# A helical minibinder against ribosomal RNA small subunit methyltransferase E

Ribosomal RNA small subunit methyltransferase E is an enzyme that methylates a uridine in 16S rRNA.

Target sequence: MGMHAILRRFYLPKEKIDREAVITGDELHYLRDVLRLKIGDKIEITNGVGHLYHGFLSSIGKTRALVRIEKRIFTSPPKVKIYLCPAFLKTKAMDLIIQKATELGTWGLYVCLTDYTVPILKNKEKKIMRWKKIAISALKQSGNNYLPQIGIMSFKEAISKAKGLKLIAIGPREGKATPVISYLNSSSREIWICIGPEGGFTDEEIWWAKQNRFIPVSLSPYILRSETAAVAVLSIVHAYYNCH

Starting binder, 74 residues: MTVKERFKRAYKRKRAAAKVFVKAFNKIEREGDPNSPEYKRSKAEAQKQYAKYLKAAARYKKWVKRLQKRNGRQ

This is the structural model for those sequences.
Amino acid sequence: MGMHAILRRFYLPKEKIDREAVITGDELHYLRDVLRLKIGDKIEITNGVGHLYHGFLSSIGKTRALVRIEKRIFTSPPKVKIYLCPAFLKTKAMDLIIQKATELGTWGLYVCLTDYTVPILKNKEKKIMRWKKIAISALKQSGNNYLPQIGIMSFKEAISKAKGLKLIAIGPREGKATPVISYLNSSSREIWICIGPEGGFTDEEIWWAKQNRFIPVSLSPYILRSETAAVAVLSIVHAYYNCH
Amino acid sequence: MTVKERFKRAYKRKRAAAKVFVKAFNKIEREGDPNSPEYKRSKAEAQKQYAKYLKAAARYKKWVKRLQKRNGRQ
Repeated sequence: MGMHAILRRFYLPKEKIDREAVITGDELHYLRDVLRLKIGDKIEITNGVGHLYHGFLSSIGKTRALVRIEKRIFTSPPKVKIYLCPAFLKTKAMDLIIQKATELGTWGLYVCLTDYTVPILKNKEKKIMRWKKIAISALKQSGNNYLPQIGIMSFKEAISKAKGLKLIAIGPREGKATPVISYLNSSSREIWICIGPEGGFTDEEIWWAKQNRFIPVSLSPYILRSETAAVAVLSIVHAYYNCH
Repeated sequence: MTVKERFKRAYKRKRAAAKVFVKAFNKIEREGDPNSPEYKRSKAEAQKQYAKYLKAAARYKKWVKRLQKRNGRQ
């Protein structure tokens, strides 16, 4: 058993896997046609809710592959659950946020629609499905065993749902704010972070957030792109709680 | 005007009213003595502007519902 064994990670959203896992569909294509794994090859399976399974391929067929499970490991959820509420952005920026937030252990991602966008946006289910695929890929590549919750809601719904430490990132044009690091503390259990669109939050949005006990925070003296702000704040928070 | 055009107009009016009421409430934060005539006048003005905002917001919600009906789903 070598320390350099290549561990191939697959996603199977079953809450419980006993002795055998069945791999089908896109995961089977990846296993057979892309990675070209053979019977006896070692693989990992995550269910996205904390379980990690080690096993080996026991059969490979046209419609399914079978994995004999050898070991099951439960990874405890993080003590501090981080929720990101990014504004709805163009495809490339949104994809980047979903990918990096998953790598950084974000517990939930609630993409926020502006009042202007809510009645016009179409194909919500398709967007959520696309983002979930991106998150699953990031989950497998990063070694994270918790798939973030992904949803779409209005800004007002998001700020009313939030609990715990509530932060709204504002830039230099939106007003003065204390650096985000000043508000991080060891007593937090949930952290909710709102990130605005390229044009920033409106005065009304900031006012409503404040009425719901959100704290305006600064990430930089410079103007950041929205996707930059999202990754930056997640990196700061993740480092504070998970890298000490 | 179309439903979409009326929605856009209602949204713009709601946003304009929001700027006014937010500015009025921010002015109260700068008043020192809550019993002063200046504080009481600023509070009354902020409440007046908030009431105007609520009317604009109700009209906006009406047109949101109408635009959503026209789109049929989503």

The target site had two parts. One comprised loop residues D115 and Y116 with helical P119 and I120. The other ran from loop residue T202 into a helix bearing D203, E204, W207, W208 and Q211. The binder lay across both with its two helices.

A script chose the mutations, building each variant on the current lead, initially the starting binder. All structures and effects on binding were computed from a model's assessment of the interface, and none was measured. Mutations and helix numbers refer to the binder.

## The contacts with P119 and E204

The first variant combined K8E, Y39N, L67E and Q68E, and was predicted to be very harmful. No reliable pose emerged. K8 had rested against the target's Y116, and L67 and Q68 against its P119, while Y39 had no consistent contact. Adjacent glutamates may have been poor partners for a nonpolar proline ring, although the four effects could not be separated.

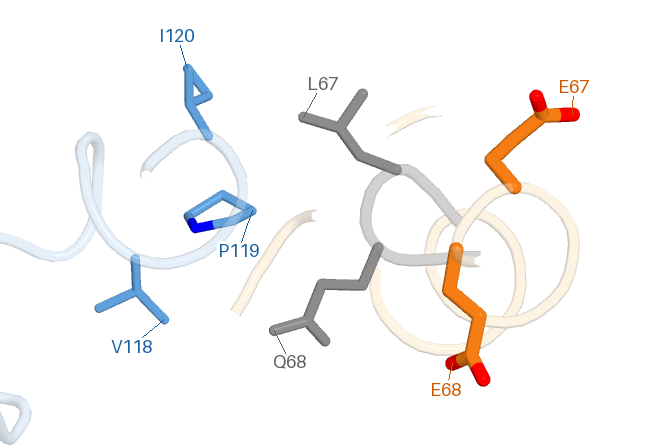
Q68E and L67E near target V118, P119 and I120, overlaid on the earlier pose, with old side chains gray, new ones orange and target residues blue. Dashes in these pictures mark polar contacts in a single prediction; the text follows the consensus of the predictions, so the two can differ.

A18Q with Q74H was also predicted to be strongly harmful, leaving the binder's position uncertain. A18, in helix 1, had sat against the target's E204, whereas Q74, in the terminal loop, only grazed its L121, K122 and N123. Glutamine may have needed more room than position 18 offered.

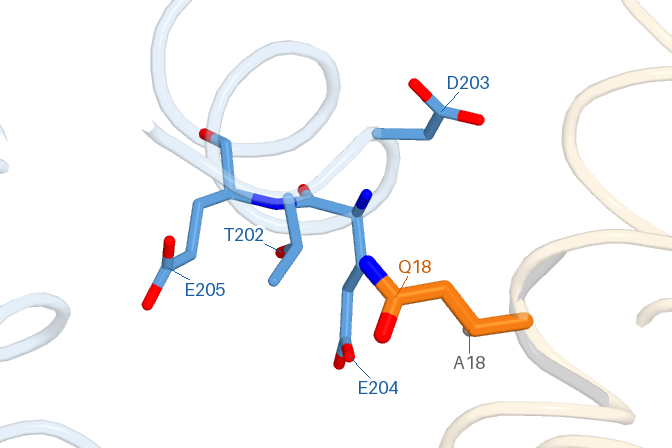
A18Q near target T202, D203, E204 and E205, overlaid on the earlier pose.

For Y53N and Y60N, both in helix 2, the prediction was severe harm. Y53 had packed against and hydrogen-bonded to the target's E204, and Y60 had lain against its D115, bonding to the backbone. Asparagine can form hydrogen bonds but lacks tyrosine's reach and surface, which may explain why the model could no longer place the binder.

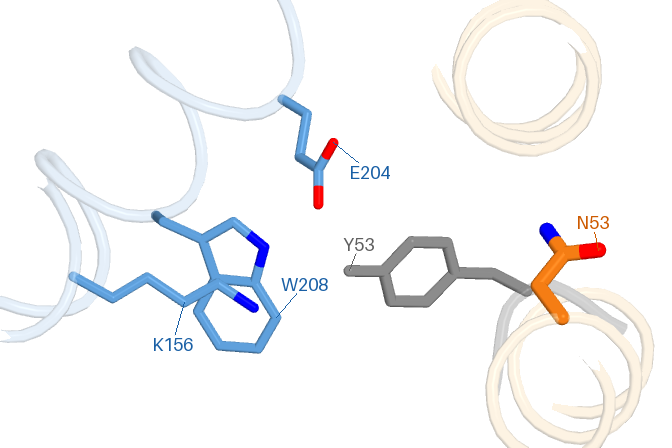
Y53N with target K156, E204 and W208, overlaid on the earlier pose.

## The surfaces of Y116 and W207

Y11L, F25I, Y50M and Y60K together were predicted to be very harmful, and gave no dependable complex. Y11 had covered the target's D115 and Y116, F25 had met its W207, and Y50 had brushed W208. With Y60 also leaving D115, aromatic rings disappeared from both parts of the site, a loss that aliphatic chains apparently could not make good.

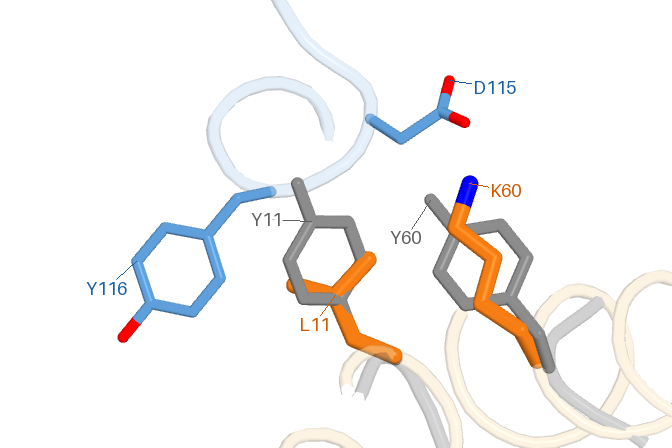
Y60K and Y11L beside target D115 and Y116, overlaid on the earlier pose.

In helix 1, K14I plus F21I was predicted to do substantial harm, and the docking became uncertain. K14 had formed salt bridges with the target's D115 and E204, linking the two parts of the site, and F21 had leaned on W207. Isoleucine supplies neither a positive charge nor a flat ring, so either loss could have mattered.

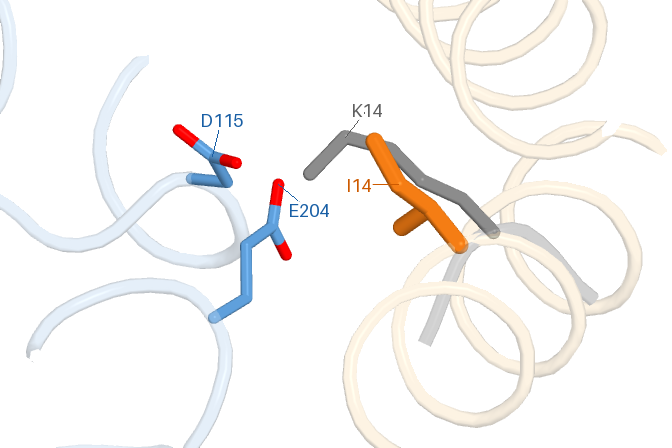
K14I with target D115 and E204, overlaid on the earlier pose.

F7I with V64L was predicted to be harmful. F7, early in helix 1, had spanned the target's Y116 and P119, while V64, in helix 2, just reached P119. Both replacements were hydrophobic, yet no trustworthy pose resulted, suggesting that shape mattered here too.

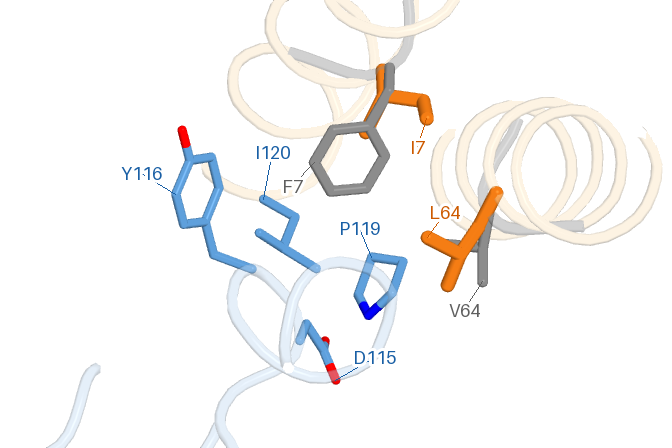
F7I and V64L near target D115, Y116, P119 and I120, overlaid on the earlier pose.

A variant carrying F7T, Y11I, R15H and Q68R likewise came out as harmful in the prediction, with an ill-defined binding mode. It removed both rings next to the target's Y116, shortened the residue lying on T202 and put a charge beside P119. Threonine and isoleucine are also β-branched and may have suited helix 1 poorly.

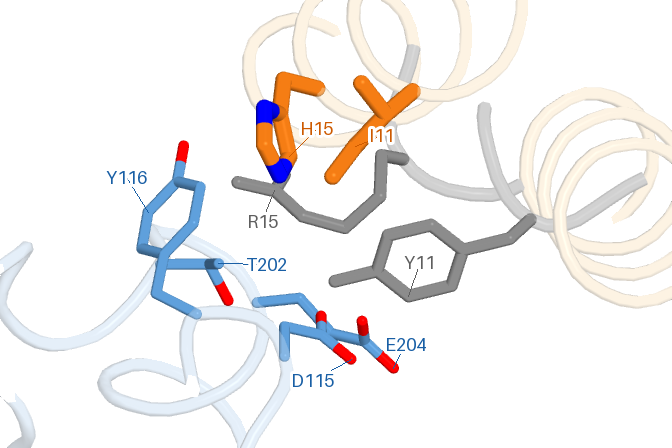
R15H and Y11I with target D115, Y116, T202 and E204.

The set K8E, F25W, A44K and N71L was predicted to be highly harmful. It altered the contact with the target's Y116, enlarged a ring facing W207 and removed N71's hydrogen bond to the P119 backbone; A44 had no regular partner. Tryptophan may have crowded W207, but without a credible pose the cause remained open.

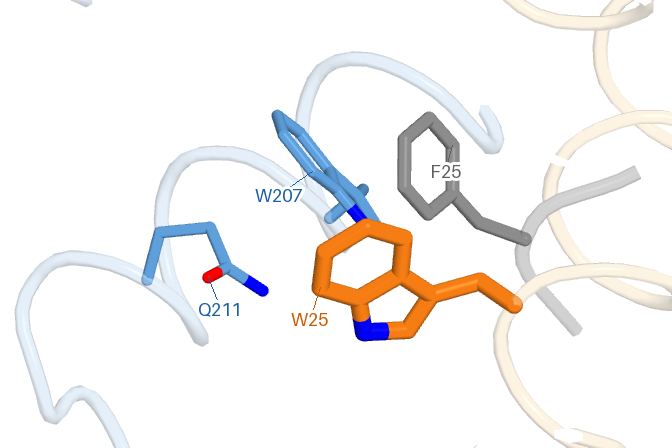
F25W beside target W207 and Q211.

Combining K14G, F21M, F25W and L67P was predicted to be severely harmful, and again the binder found no clear position. The lysine's salt bridges were forfeited, and two neighbors of the target's W207 changed shape. Glycine is flexible and proline lacks a backbone NH, so both helices may also have suffered, including the stretch facing P119.

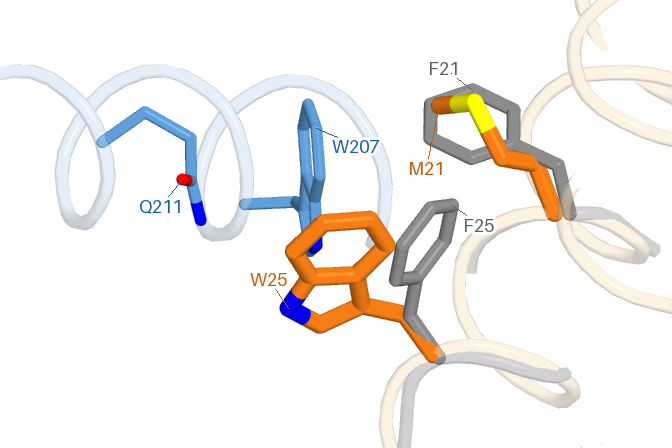
F21M and F25W near target W207 and Q211, overlaid on the earlier pose.

## Around D115 and Y116

Y11S paired with K14R was predicted to be harmful and produced no convincing arrangement. Serine could hardly cover the target's D115 and Y116 as tyrosine had. Arginine retained the charge that had engaged D115 and E204, so either its different geometry or the missing ring could have been responsible.

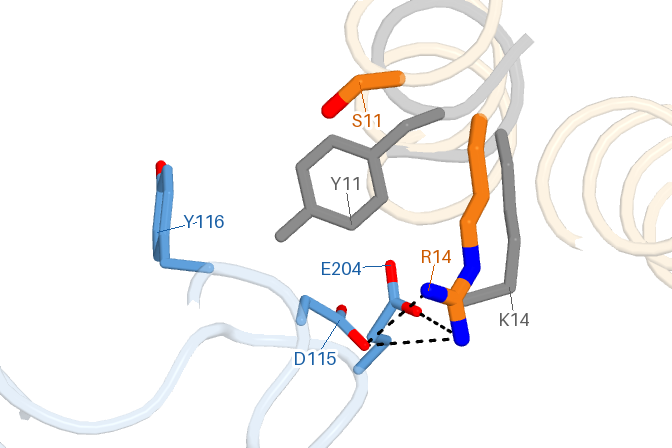
K14R and Y11S with target D115, Y116 and E204.

A18G with Y60W was predicted to be helpful, and this variant became the current lead. G18 only skimmed the target's E204. W60 still lay against D115, though without the tyrosine's backbone hydrogen bond, and the binder's Y50 now packed against W207. Removing a methyl group may have let the helices settle differently, or the broader indole may have fitted better.

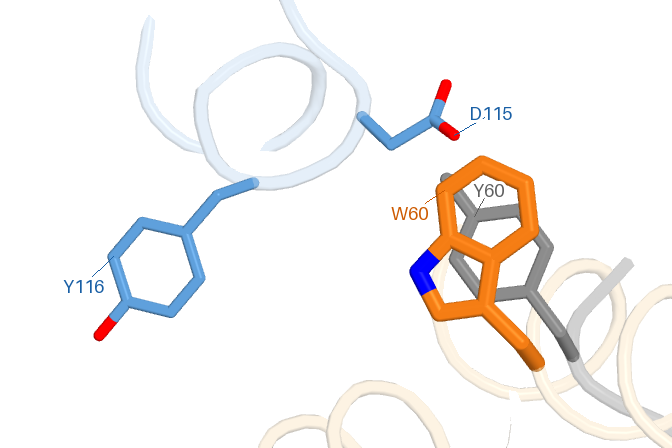
Y60W beside target D115 and Y116.

Adding K8E and A46F was helpful by the model's prediction, and both were carried forward. K8 had by then only a marginal contact with the target's Y116, whereas E8 packed against it and formed a hydrogen bond, as suits a carboxylate beside a phenol. In helix 2, F46 reached W207, where alanine had made no lasting contact. Either could explain the gain, and the earlier setbacks involving K8E may have come from its companions.

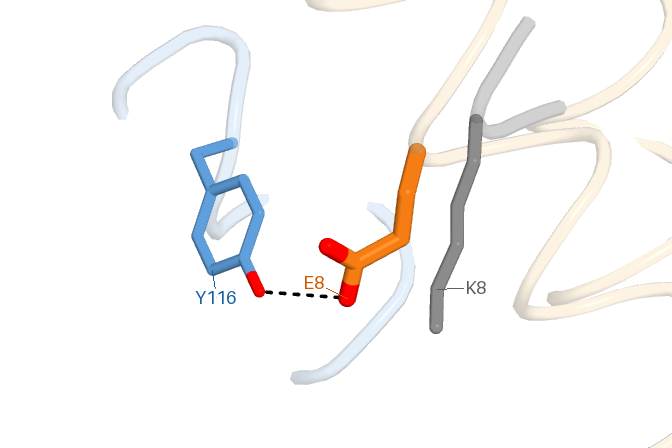
K8E beside target Y116.

## From P119 across to W207 and W208

V3I, V20P, I28A and N71E were jointly predicted to be very harmful, with no reliable docking. Only N71 had touched the target consistently, bonding to the P119 backbone and resting against K122. Glutamate cannot donate that bond, but a proline in the middle of helix 1 was at least as plausible a cause.

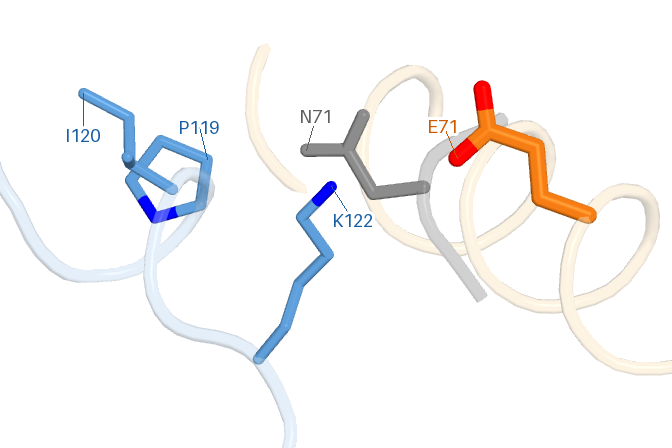
N71E near target P119, I120 and K122, overlaid on the earlier pose.

The combination of K4F, Y50F, V64A and N71L was predicted to be helpful and became the current lead. F50 packed against the target's W208 as well as W207, and the binder's Y53 gained hydrogen bonds to E204 and W208. A64 stayed against P119. F4 lightly touched Y116 and I120, while L71 gave up the backbone bond and just grazed P119 and I120. That bond was evidently dispensable here, and a better fit against the tryptophans may have supplied the gain.

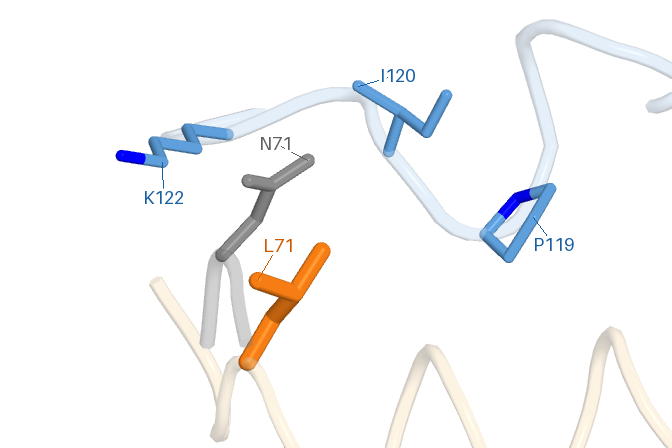
N71L with target P119, I120 and K122.

For W60Y with A64F, the predicted effect was strongly harmful. Y60 kept the packing and backbone hydrogen bond that W60 was by now making with the target's D115. F64 contacted V118 as well as P119, and F4 settled against I120, but R15 lost T202. The bulky ring at 64 may have shifted the binder, although these contacts did not explain so large a decline.

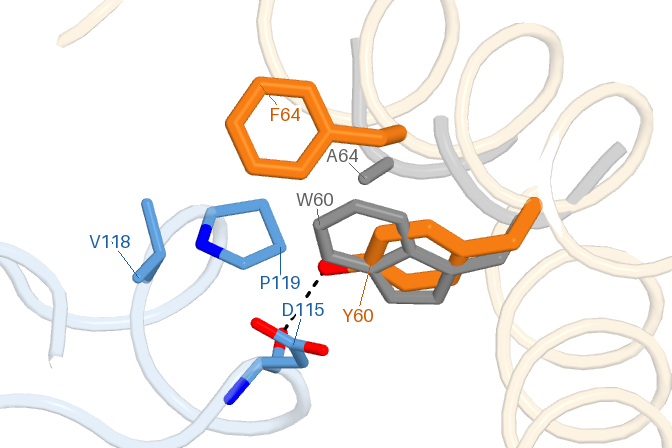
W60Y and A64F with target D115, V118 and P119.

Y53L with L67M was predicted to be very harmful, and the pose became indeterminate. Y53 had both packed against and hydrogen-bonded to the target's E204 and W208, a double role that leucine cannot fill. Methionine was a milder change beside P119, making the tyrosine the likelier cause.

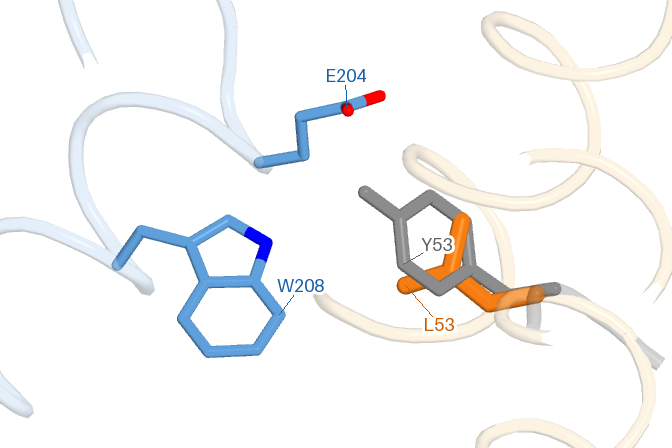
Y53L with target E204 and W208, overlaid on the earlier pose.

Together, G18A, F25H, W60Y and L67E were predicted to be harmful. A18 regained packing against the target's E204, H25 hydrogen-bonded to W207 while remaining against it, and Y60 preserved the D115 contacts. E67, however, left P119 and only brushed I120. Losing the leucine's nonpolar contact, or reversing the changes at 18 and 60, may have outweighed the new bond.

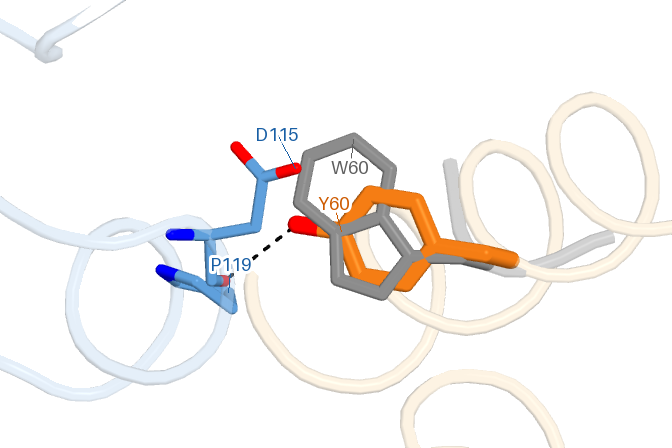
W60Y with target D115 and P119.

## What the target wants from a binder

The best design carried K4F, K8E, A18G, A46F, Y50F, Y60W, V64A and N71L. Its interface was modelled with confidence, and its predicted binding was far better than that of the starting binder.

Final sequence: MTVFERFERAYKRKRAAGKVFVKAFNKIEREGDPNSPEYKRSKAEFQKQFAKYLKAAARWKKWAKRLQKRLGRQ

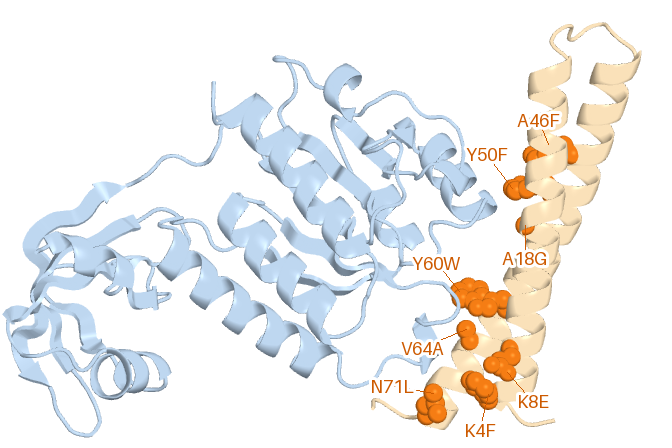
The final complex, with the target pale blue, the binder pale orange and side chains that differ from the start shown as orange spheres.

Since no mutation was tried alone, the preferences at individual positions were inferences. Against the target's W207 and W208, the predictions favored an aromatic cluster of binder F21, F25, F46 and F50, supported by V22, with Y53 hydrogen-bonding to E204 and W208. Between the acidic D115 and E204 they favored lysine at binder position 14, with R15 lying on T202.

Around the target's D115 and Y116, they favored rings at binder positions 7 and 11, tryptophan at 60 and a hydrogen-bonding glutamate at 8. Near P119, the preferred surface was uncharged, formed by F7, A64, L67 and Q68.

The predictions argued against stripping the interface of its aromatic rings, adding bulk at 18, 25 or 64, placing glutamate at 67, or putting proline within either helix.